# Substitutions in an antibody Fv against an Archangium ferredoxin domain protein

The target is a (2Fe-2S) ferredoxin domain-containing protein from Archangium.

Target sequence: MSEPKEVQPRWEGLVFVCRKCMKRAGAEDVRSTLKEELGRGVRVVRSSCLKLCPKGRVTVVVGSGEGMRCLLVDPEEDADSLVRAVSRALGRPPE

Starting Fv, numbered sequentially along each chain: VH: QVQLVQSGAEVKKPGASVKVSCKAFGYTSTAKYMHWVRQAPGQGLEWVGWINIDNGATNYAQKFQGRVTMTRDTSISTAYMELSRLRSDDTAVYYCARLVPRPGRGPIWGQGTMVTVSS VL: DIQMTQSPSSVSASVGDRVTIACRASESIYDFLNWYQQRPGKAPQLLIYAATSLVSGVPSRFSGSGSGTDFTLTINSLQPEDFATYYCQQRLNDPYTFGGGTKLEIK

Computed backbone of the complex, before any changes:
Amino acid sequence: MSEPKEVQPRWEGLVFVCRKCMKRAGAEDVRSTLKEELGRGVRVVRSSCLKLCPKGRVTVVVGSGEGMRCLLVDPEEDADSLVRAVSRALGRPPE
Amino acid sequence: QVQLVQSGAEVKKPGASVKVSCKAFGYTSTAKYMHWVRQAPGQGLEWVGWINIDNGATNYAQKFQGRVTMTRDTSISTAYMELSRLRSDDTAVYYCARLVPRPGRGPIWGQGTMVTVSS
Amino acid sequence: DIQMTQSPSSVSASVGDRVTIACRASESIYDFLNWYQQRPGKAPQLLIYAATSLVSGVPSRFSGSGSGTDFTLTINSLQPEDFATYYCQQRLNDPYTFGGGTKLEIK
Repeated sequence: MSEPKEVQPRWEGLVFVCRKCMKRAGAEDVRSTLKEELGRGVRVVRSSCLKLCPKGRVTVVVGSGEGMRCLLVDPEEDADSLVRAVSRALGRPPE
Repeated sequence: QVQLVQSGAEVKKPGASVKVSCKAFGYTSTAKYMHWVRQAPGQGLEWVGWINIDNGATNYAQKFQGRVTMTRDTSISTAYMELSRLRSDDTAVYYCARLVPRPGRGPIWGQGTMVTVSS
Repeated sequence: DIQMTQSPSSVSASVGDRVTIACRASESIYDFLNWYQQRPGKAPQLLIYAATSLVSGVPSRFSGSGSGTDFTLTINSLQPEDFATYYCQQRLNDPYTFGGGTKLEIK
């Protein structure tokens, strides 16, 4: 019998975007913006309910070598602010 | 320079409806939400709801559900708030506002529209 | 709905005084708290967002503090133009409720 093998993934990080939050706020662009702007090294996926459900916000969870960070995104904010906040949570240097 | 310009004051009888307009000048498509806030004379601020300008989705405070309708006409950069079955306690100044702060730009409020409901 | 309780409802102070205004949320709103100034006959103006972040162009004598449920707006060295009514607003969850306001009178 062999135990599960721990491996180092090739991606820099994972970003989970709450599906219910996006639907409620009409804000699917939160996920599409992050997917477009963060590049192939980051996996951006829709998640089911994350038990953080403030109306008017989109919950985004970022996992990387820097740990786990949870963001309550205002979908009214511009795309640059969103990408900057998630990049910081991933541990990317500021530009 | 972005401005929000609202329609003029209205005097209405109880039971009537009012429709307030809010036209954006210098407005860009990057602004998604228009908020509506009211203030009765000598009283505080009360959030009424928002409309998403891009897709027309709305969200209203519970006390206004069934009486308020928010719409927009993107071809003329104008948002509307309609309040029906007016009562005397609907007398207030109604503001439209974009509430998202940005570096170098504050939120933008319309000048307000006084709606007076009296017999 | 999140209730916002603001105190005091009014305050009288002299030019040069330090004034504090409190705002309490009925449940945690993290730091999603705005402060507004409203001068008579004018629309409100945002002073502070995210509890502590000063809007560009707002004098540095204004500051915000707090997180969770308890928040404070402070005006250091009160000036005559600070005569106004001040409102807090939670921005976590709709309805985005306001506090009842604090009227600041200069004597």

However plausible, the structures and binding effects described here are computed predictions, not measurements.

## VL N93S

What happens when VL N93, in CDR-L3, becomes serine?

The substitution is predicted to be beneficial, and this mutant becomes the incumbent, the design on which further substitutions are made. The starting Fv cannot be placed reliably on the target, whereas VL S93 rests against target P54 and hydrogen bonds to the backbone of target K55. A short polar side chain may suit this loop, though there are no earlier contacts to compare.

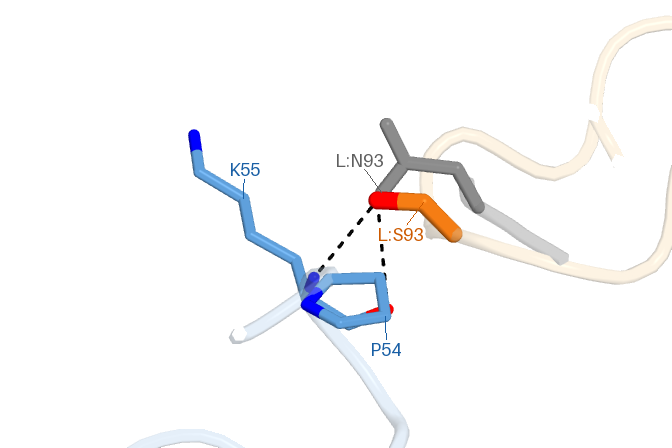
VL N93S, with the old side chain in gray, the new one in orange, and target P54 and K55 in blue. In every panel, a dashed line is a polar contact in that particular model; the text counts only contacts that most of the models share.

## VL S93G

How does glycine compare with serine at the same position?

It is predicted to be neutral, so the incumbent keeps VL S93. Glycine gives up the packing against target P54 and the hydrogen bond to target K55, which it now only grazes. This suggests that the earlier gain owes more to removing asparagine than to the contacts serine makes.

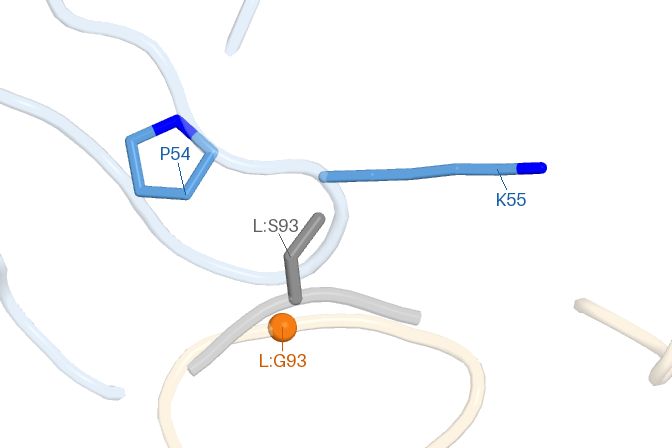
VL S93G beside target P54 and K55.

## VH V100I

What is the effect of enlarging VH V100, in CDR-H3, to isoleucine?

The mutant ranks about level with the incumbent, and valine stays. Both side chains lie against target E76 and E77. The added carbon finds no new partner and probably has little to offer these acidic residues.

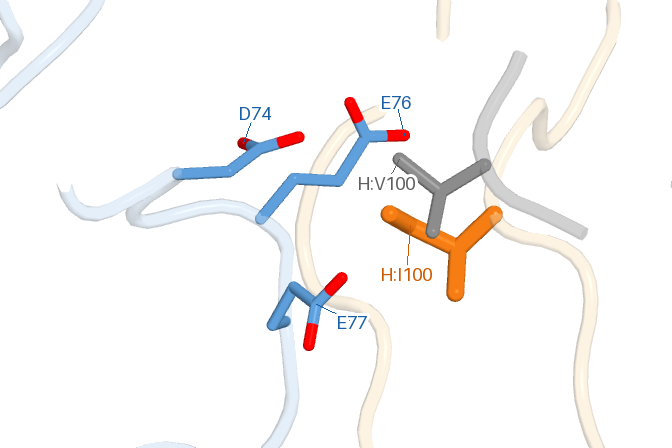
VH V100I with target D74, E76 and E77.

## VL D94F

What if phenylalanine replaces the aspartate at VL 94 in CDR-L3?

This is predicted to be strongly beneficial, making VL N93S+D94F the incumbent. VL D94 touches target K55 and shares a backbone-to-backbone hydrogen bond with it, while the phenylalanine lies across target A25, K55 and G56. A broad nonpolar ring plausibly covers the small alanine and glycine better than a carboxylate, which is costly to shield from water.

Nearby contacts also adjust. The backbone of VH Y33 gains a hydrogen bond to target E76, the backbone of VL L92 switches its bond from target R57 to G56, and VL R91 comes close to the similarly charged target R57. VL S93 loses its packing on target P54 and its bond to K55, another sign that these are dispensable.

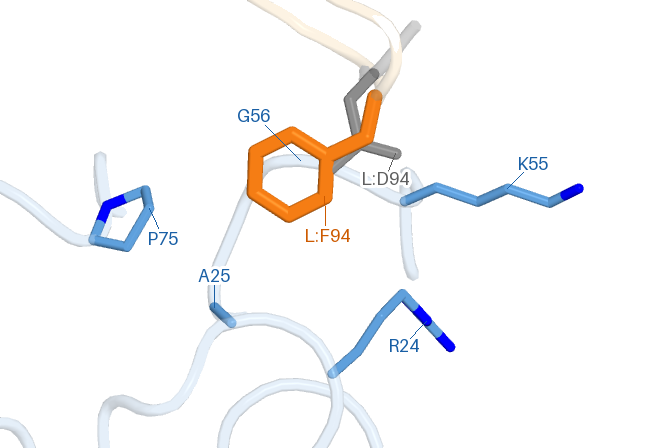
VL D94F among target R24, A25, K55, G56 and P75.

## VL S93L

With phenylalanine next door, how does leucine fare at VL 93?

The mutant ranks worse and is set aside. In the incumbent, VL S93 only brushes target K55 and G56, whereas leucine presses against target P54 and K55, so fuller contact brings no advantage. Since serine outranks asparagine and glycine matches serine in the earlier comparisons, the position seems to prefer a small residue.

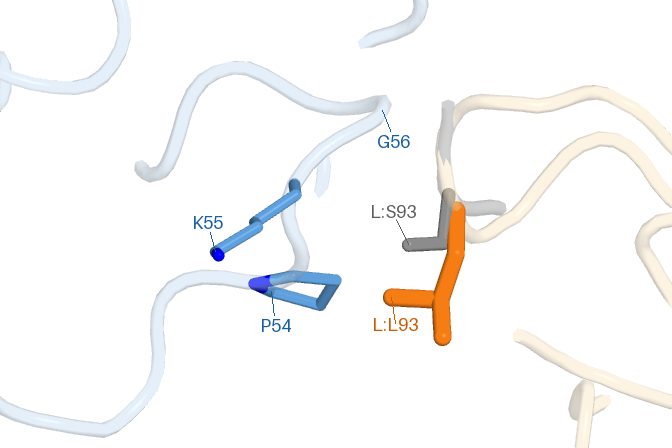
VL S93L next to target P54, K55 and G56.

## VL Y96L

What comes of exchanging VL Y96, in CDR-L3, for leucine?

The exchange is predicted to be deleterious, and the incumbent stands. Tyrosine sits against target G56 and hydrogen bonds to its backbone. Leucine, shorter and without a hydroxyl, makes no lasting contact with the target. VL F94 also loses its packing against target A25 and K55, so the tyrosine may help seat that ring.

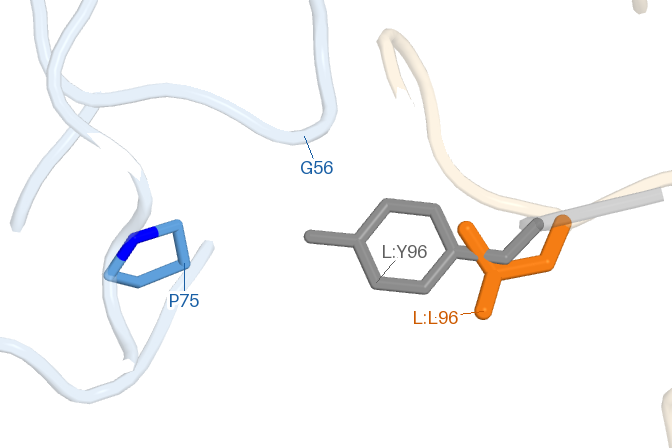
VL Y96L with target G56 and P75.

## VL I29T

Does it matter whether VL 29, in CDR-L1, is isoleucine or threonine?

Threonine is predicted to be harmless, but it brings no gain and is not carried forward. Neither residue is in sustained contact with the target, which probably explains why a smaller, more polar side chain makes so little difference.

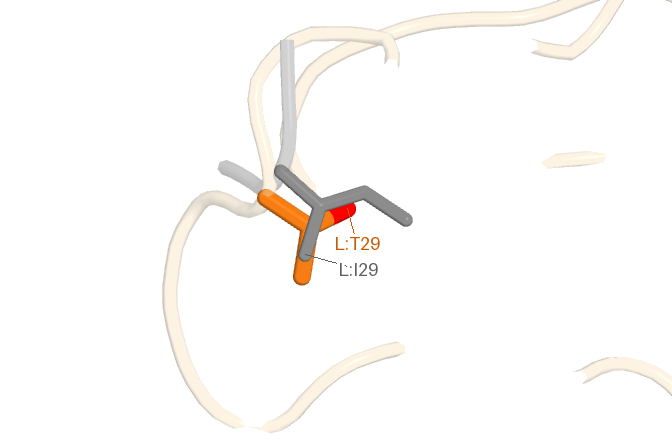
VL I29T, with no target residue near enough to be drawn.

## VL Y96V

How does valine do in place of VL Y96?

It ranks far worse, so tyrosine remains. The short, branched side chain replaces neither the packing nor the hydrogen bond at target G56. The losses spread as well: VL F94 comes away from target A25, and the VH Y33 backbone no longer bonds to target E76. Nonpolar character alone appears insufficient here.

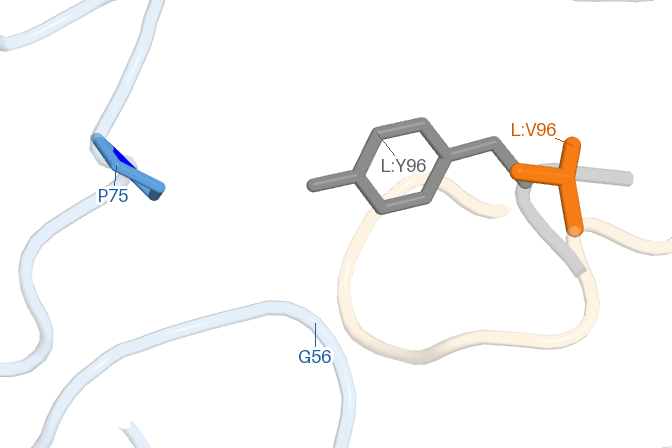
VL Y96V shown with target G56 and P75.

## VH K32R

What changes when VH K32, in CDR-H1, becomes arginine?

The substitution is predicted to be neutral, and lysine is retained. Either residue forms a salt bridge with target D29 and a hydrogen bond to the backbone of target P75. Arginine also leans on target A27, to no evident benefit. A long, positively charged side chain of either kind seems to serve.

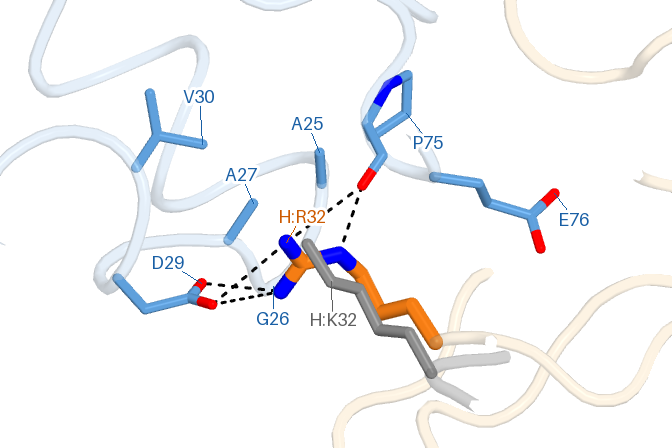
VH K32R amid target A25, G26, A27, D29, V30, P75 and E76.

## VL Y96H

What about histidine, a polar aromatic residue, at VL 96?

It is predicted to be harmful and is not adopted. The tyrosine's contacts with target G56 disappear, and histidine finds no stable partner on the target, perhaps because its ring cannot reach as far. Elsewhere, VH H35 settles against target E76, the VH Y33 backbone loses its bond to that glutamate, and VL R91 moves away from the charge of target R57.

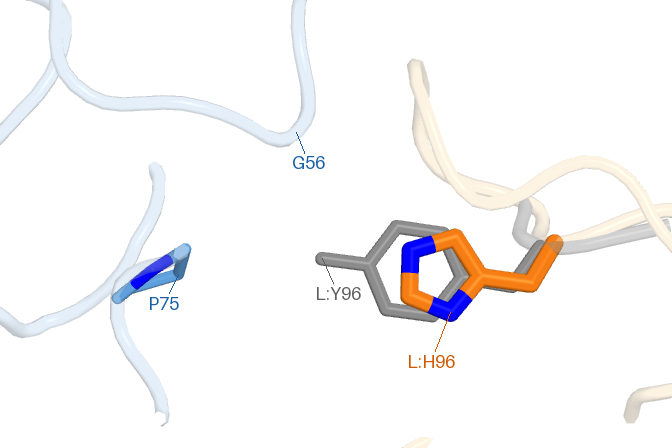
VL Y96H near target G56 and P75.

## VH H35N

How does the design respond to asparagine in place of VH H35 in CDR-H1?

The substitution is predicted to be strongly deleterious, so histidine stays. Both residues hydrogen bond to target E76, and the direct contact therefore does not explain the result.

The surroundings do change. VH W50 leaves target A25 for P75 and E76, the backbone bond to target E76 passes from VH Y33 to VH L99, and the charges of VL R91 and target R57 separate. The histidine ring may help hold its neighbors in position.

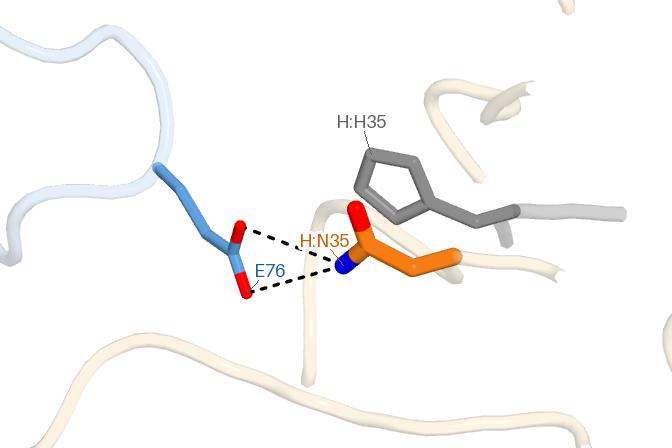
VH H35N and target E76.

## VL Y96S

What results from putting serine, another hydroxyl-bearing residue, at VL 96?

This mutant ranks far worse than the incumbent and is dropped. Serine keeps neither of the tyrosine's contacts with target G56, presumably because its hydroxyl sits too close to its own backbone. As with valine, VL F94 loses target A25 and VH Y33 loses its backbone bond to target E76. VH R102 gains a salt bridge with target D78 and VL R91 draws away from the charge of target R57, but these apparently do not compensate.

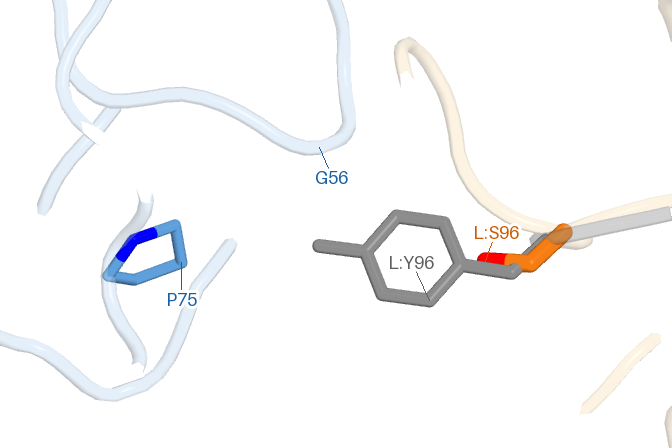
VL Y96S alongside target G56 and P75.

## VH Y33R

What does arginine do in place of VH Y33, a CDR-H1 residue beside target E76?

It is predicted to be deleterious, leaving the incumbent unchanged. Tyrosine lies against target P75 and E76 and hydrogen bonds to the backbone of target A25. Arginine retains the packing and backbone bond at target E76 and adds salt bridges with D74 and E76, but it lets go of A25 and P75, and the Fv shifts.

In the new pose, VL R91 pairs with target E77, the VL L92 backbone bonds to target R57, and VL S93 meets target P54. However, VH H35 loses its bond to target E76, VH W50 its packing on target A25, and VH N52 its bond to target G26. The new charge pairs seem not to repay the loosened hold around target A25 and G26.

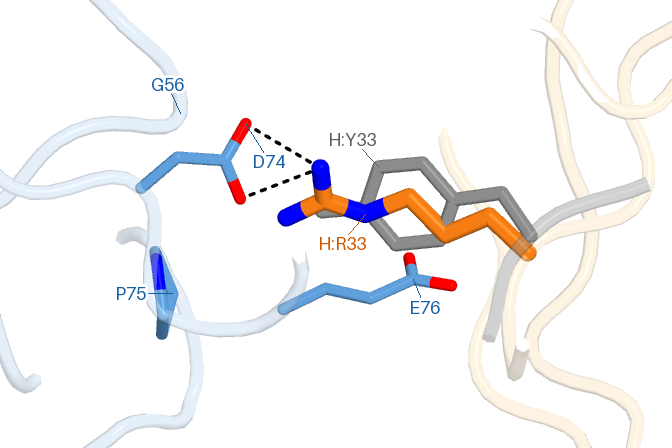
VH Y33R with target G56, D74, P75 and E76, the old binder overlaid on the new pose.

## VL L92Q

Where does glutamine rank against leucine at VL 92 in CDR-L3?

It ranks about the same, and leucine is kept. Both rest on target P54 and form a backbone-to-backbone hydrogen bond with target G56, which needs no particular side chain and may explain the tolerance. VL S93 gains packing and a hydrogen bond at target K55, while VL Y96 stops packing against target G56 but keeps its hydrogen bond.

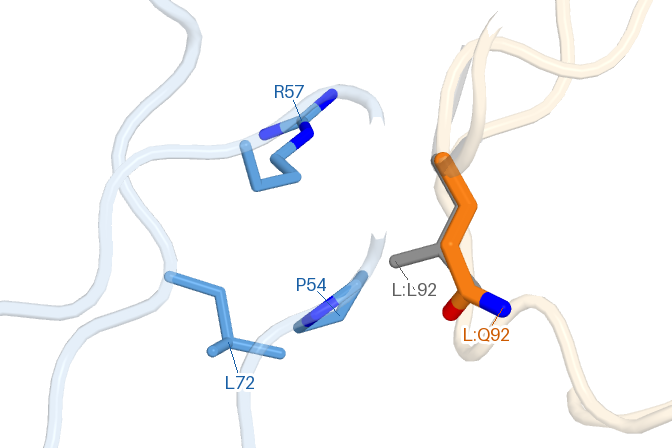
VL L92Q with target P54, R57 and L72.

## VL R91Q

What follows when VL R91, in CDR-L3, becomes an uncharged glutamine?

The substitution is predicted to be very harmful and is rejected. VL R91 forms salt bridges with target D74 and E76, and its backbone hydrogen bonds to target R57, whose positive charge lies close to its own. With glutamine, the Fv can no longer be positioned with confidence. Pairing with the acidic residues probably matters much more than any repulsion from target R57.

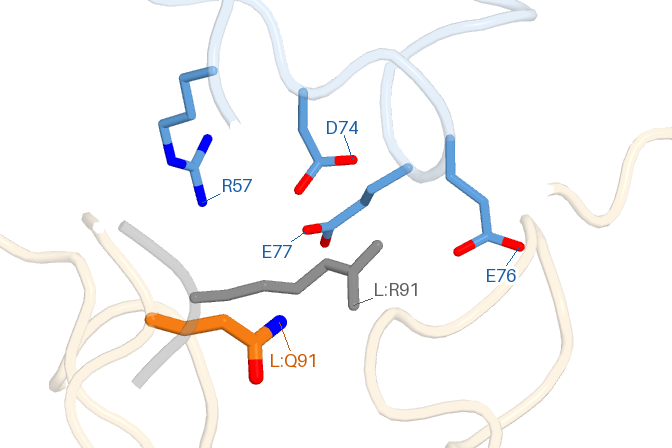
VL R91Q with target R57, D74, E76 and E77.

## VL N93S+D94F

The best design overall is VL N93S+D94F. It ranks far better than the starting Fv, and its interface is predicted with moderate confidence.

Final sequence: VH: QVQLVQSGAEVKKPGASVKVSCKAFGYTSTAKYMHWVRQAPGQGLEWVGWINIDNGATNYAQKFQGRVTMTRDTSISTAYMELSRLRSDDTAVYYCARLVPRPGRGPIWGQGTMVTVSS VL: DIQMTQSPSSVSASVGDRVTIACRASESIYDFLNWYQQRPGKAPQLLIYAATSLVSGVPSRFSGSGSGTDFTLTINSLQPEDFATYYCQQRLSFPYTFGGGTKLEIK

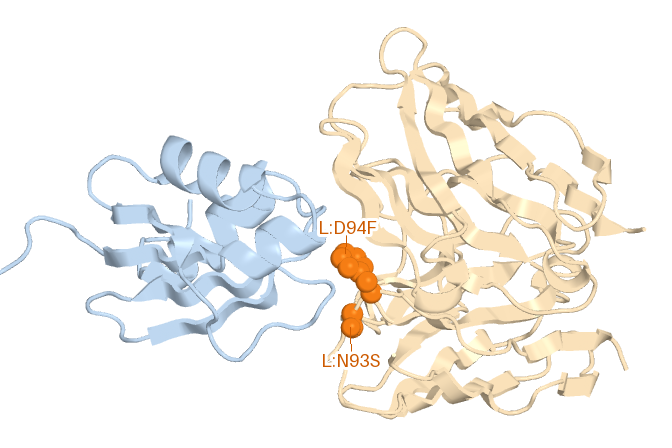
The whole final complex, with the target in pale blue, the binder in pale orange and the VL N93S+D94F side chains as orange spheres.

What does this target want from a binder?

The predictions favor aromatic side chains against the target's small residues and exposed loop backbone: VL F94 over target A25, K55 and G56, VL Y96 reaching target G56, and VH Y33 spanning target A25, P75 and E76. They also favor specific partners for its acidic residues: arginine at VL 91 for target D74 and E76, histidine at VH 35 for target E76, and lysine or arginine at VH 32 for target D29.

The modelled interface also includes VH W50 on target A25, VH N52 and N55 bonding to the backbone of target G26, and VL Y30 and F32 against target L72, though no mutant tests them. VL 93 appears best kept small, while VL 29, VL 92 and VH 100 tolerate the substitutions tried.

The predictions argue against shortening VL Y96, neutralizing VL R91, placing leucine at VL 93 or asparagine at VH 35, and trading the ring of VH Y33 for extra salt bridges.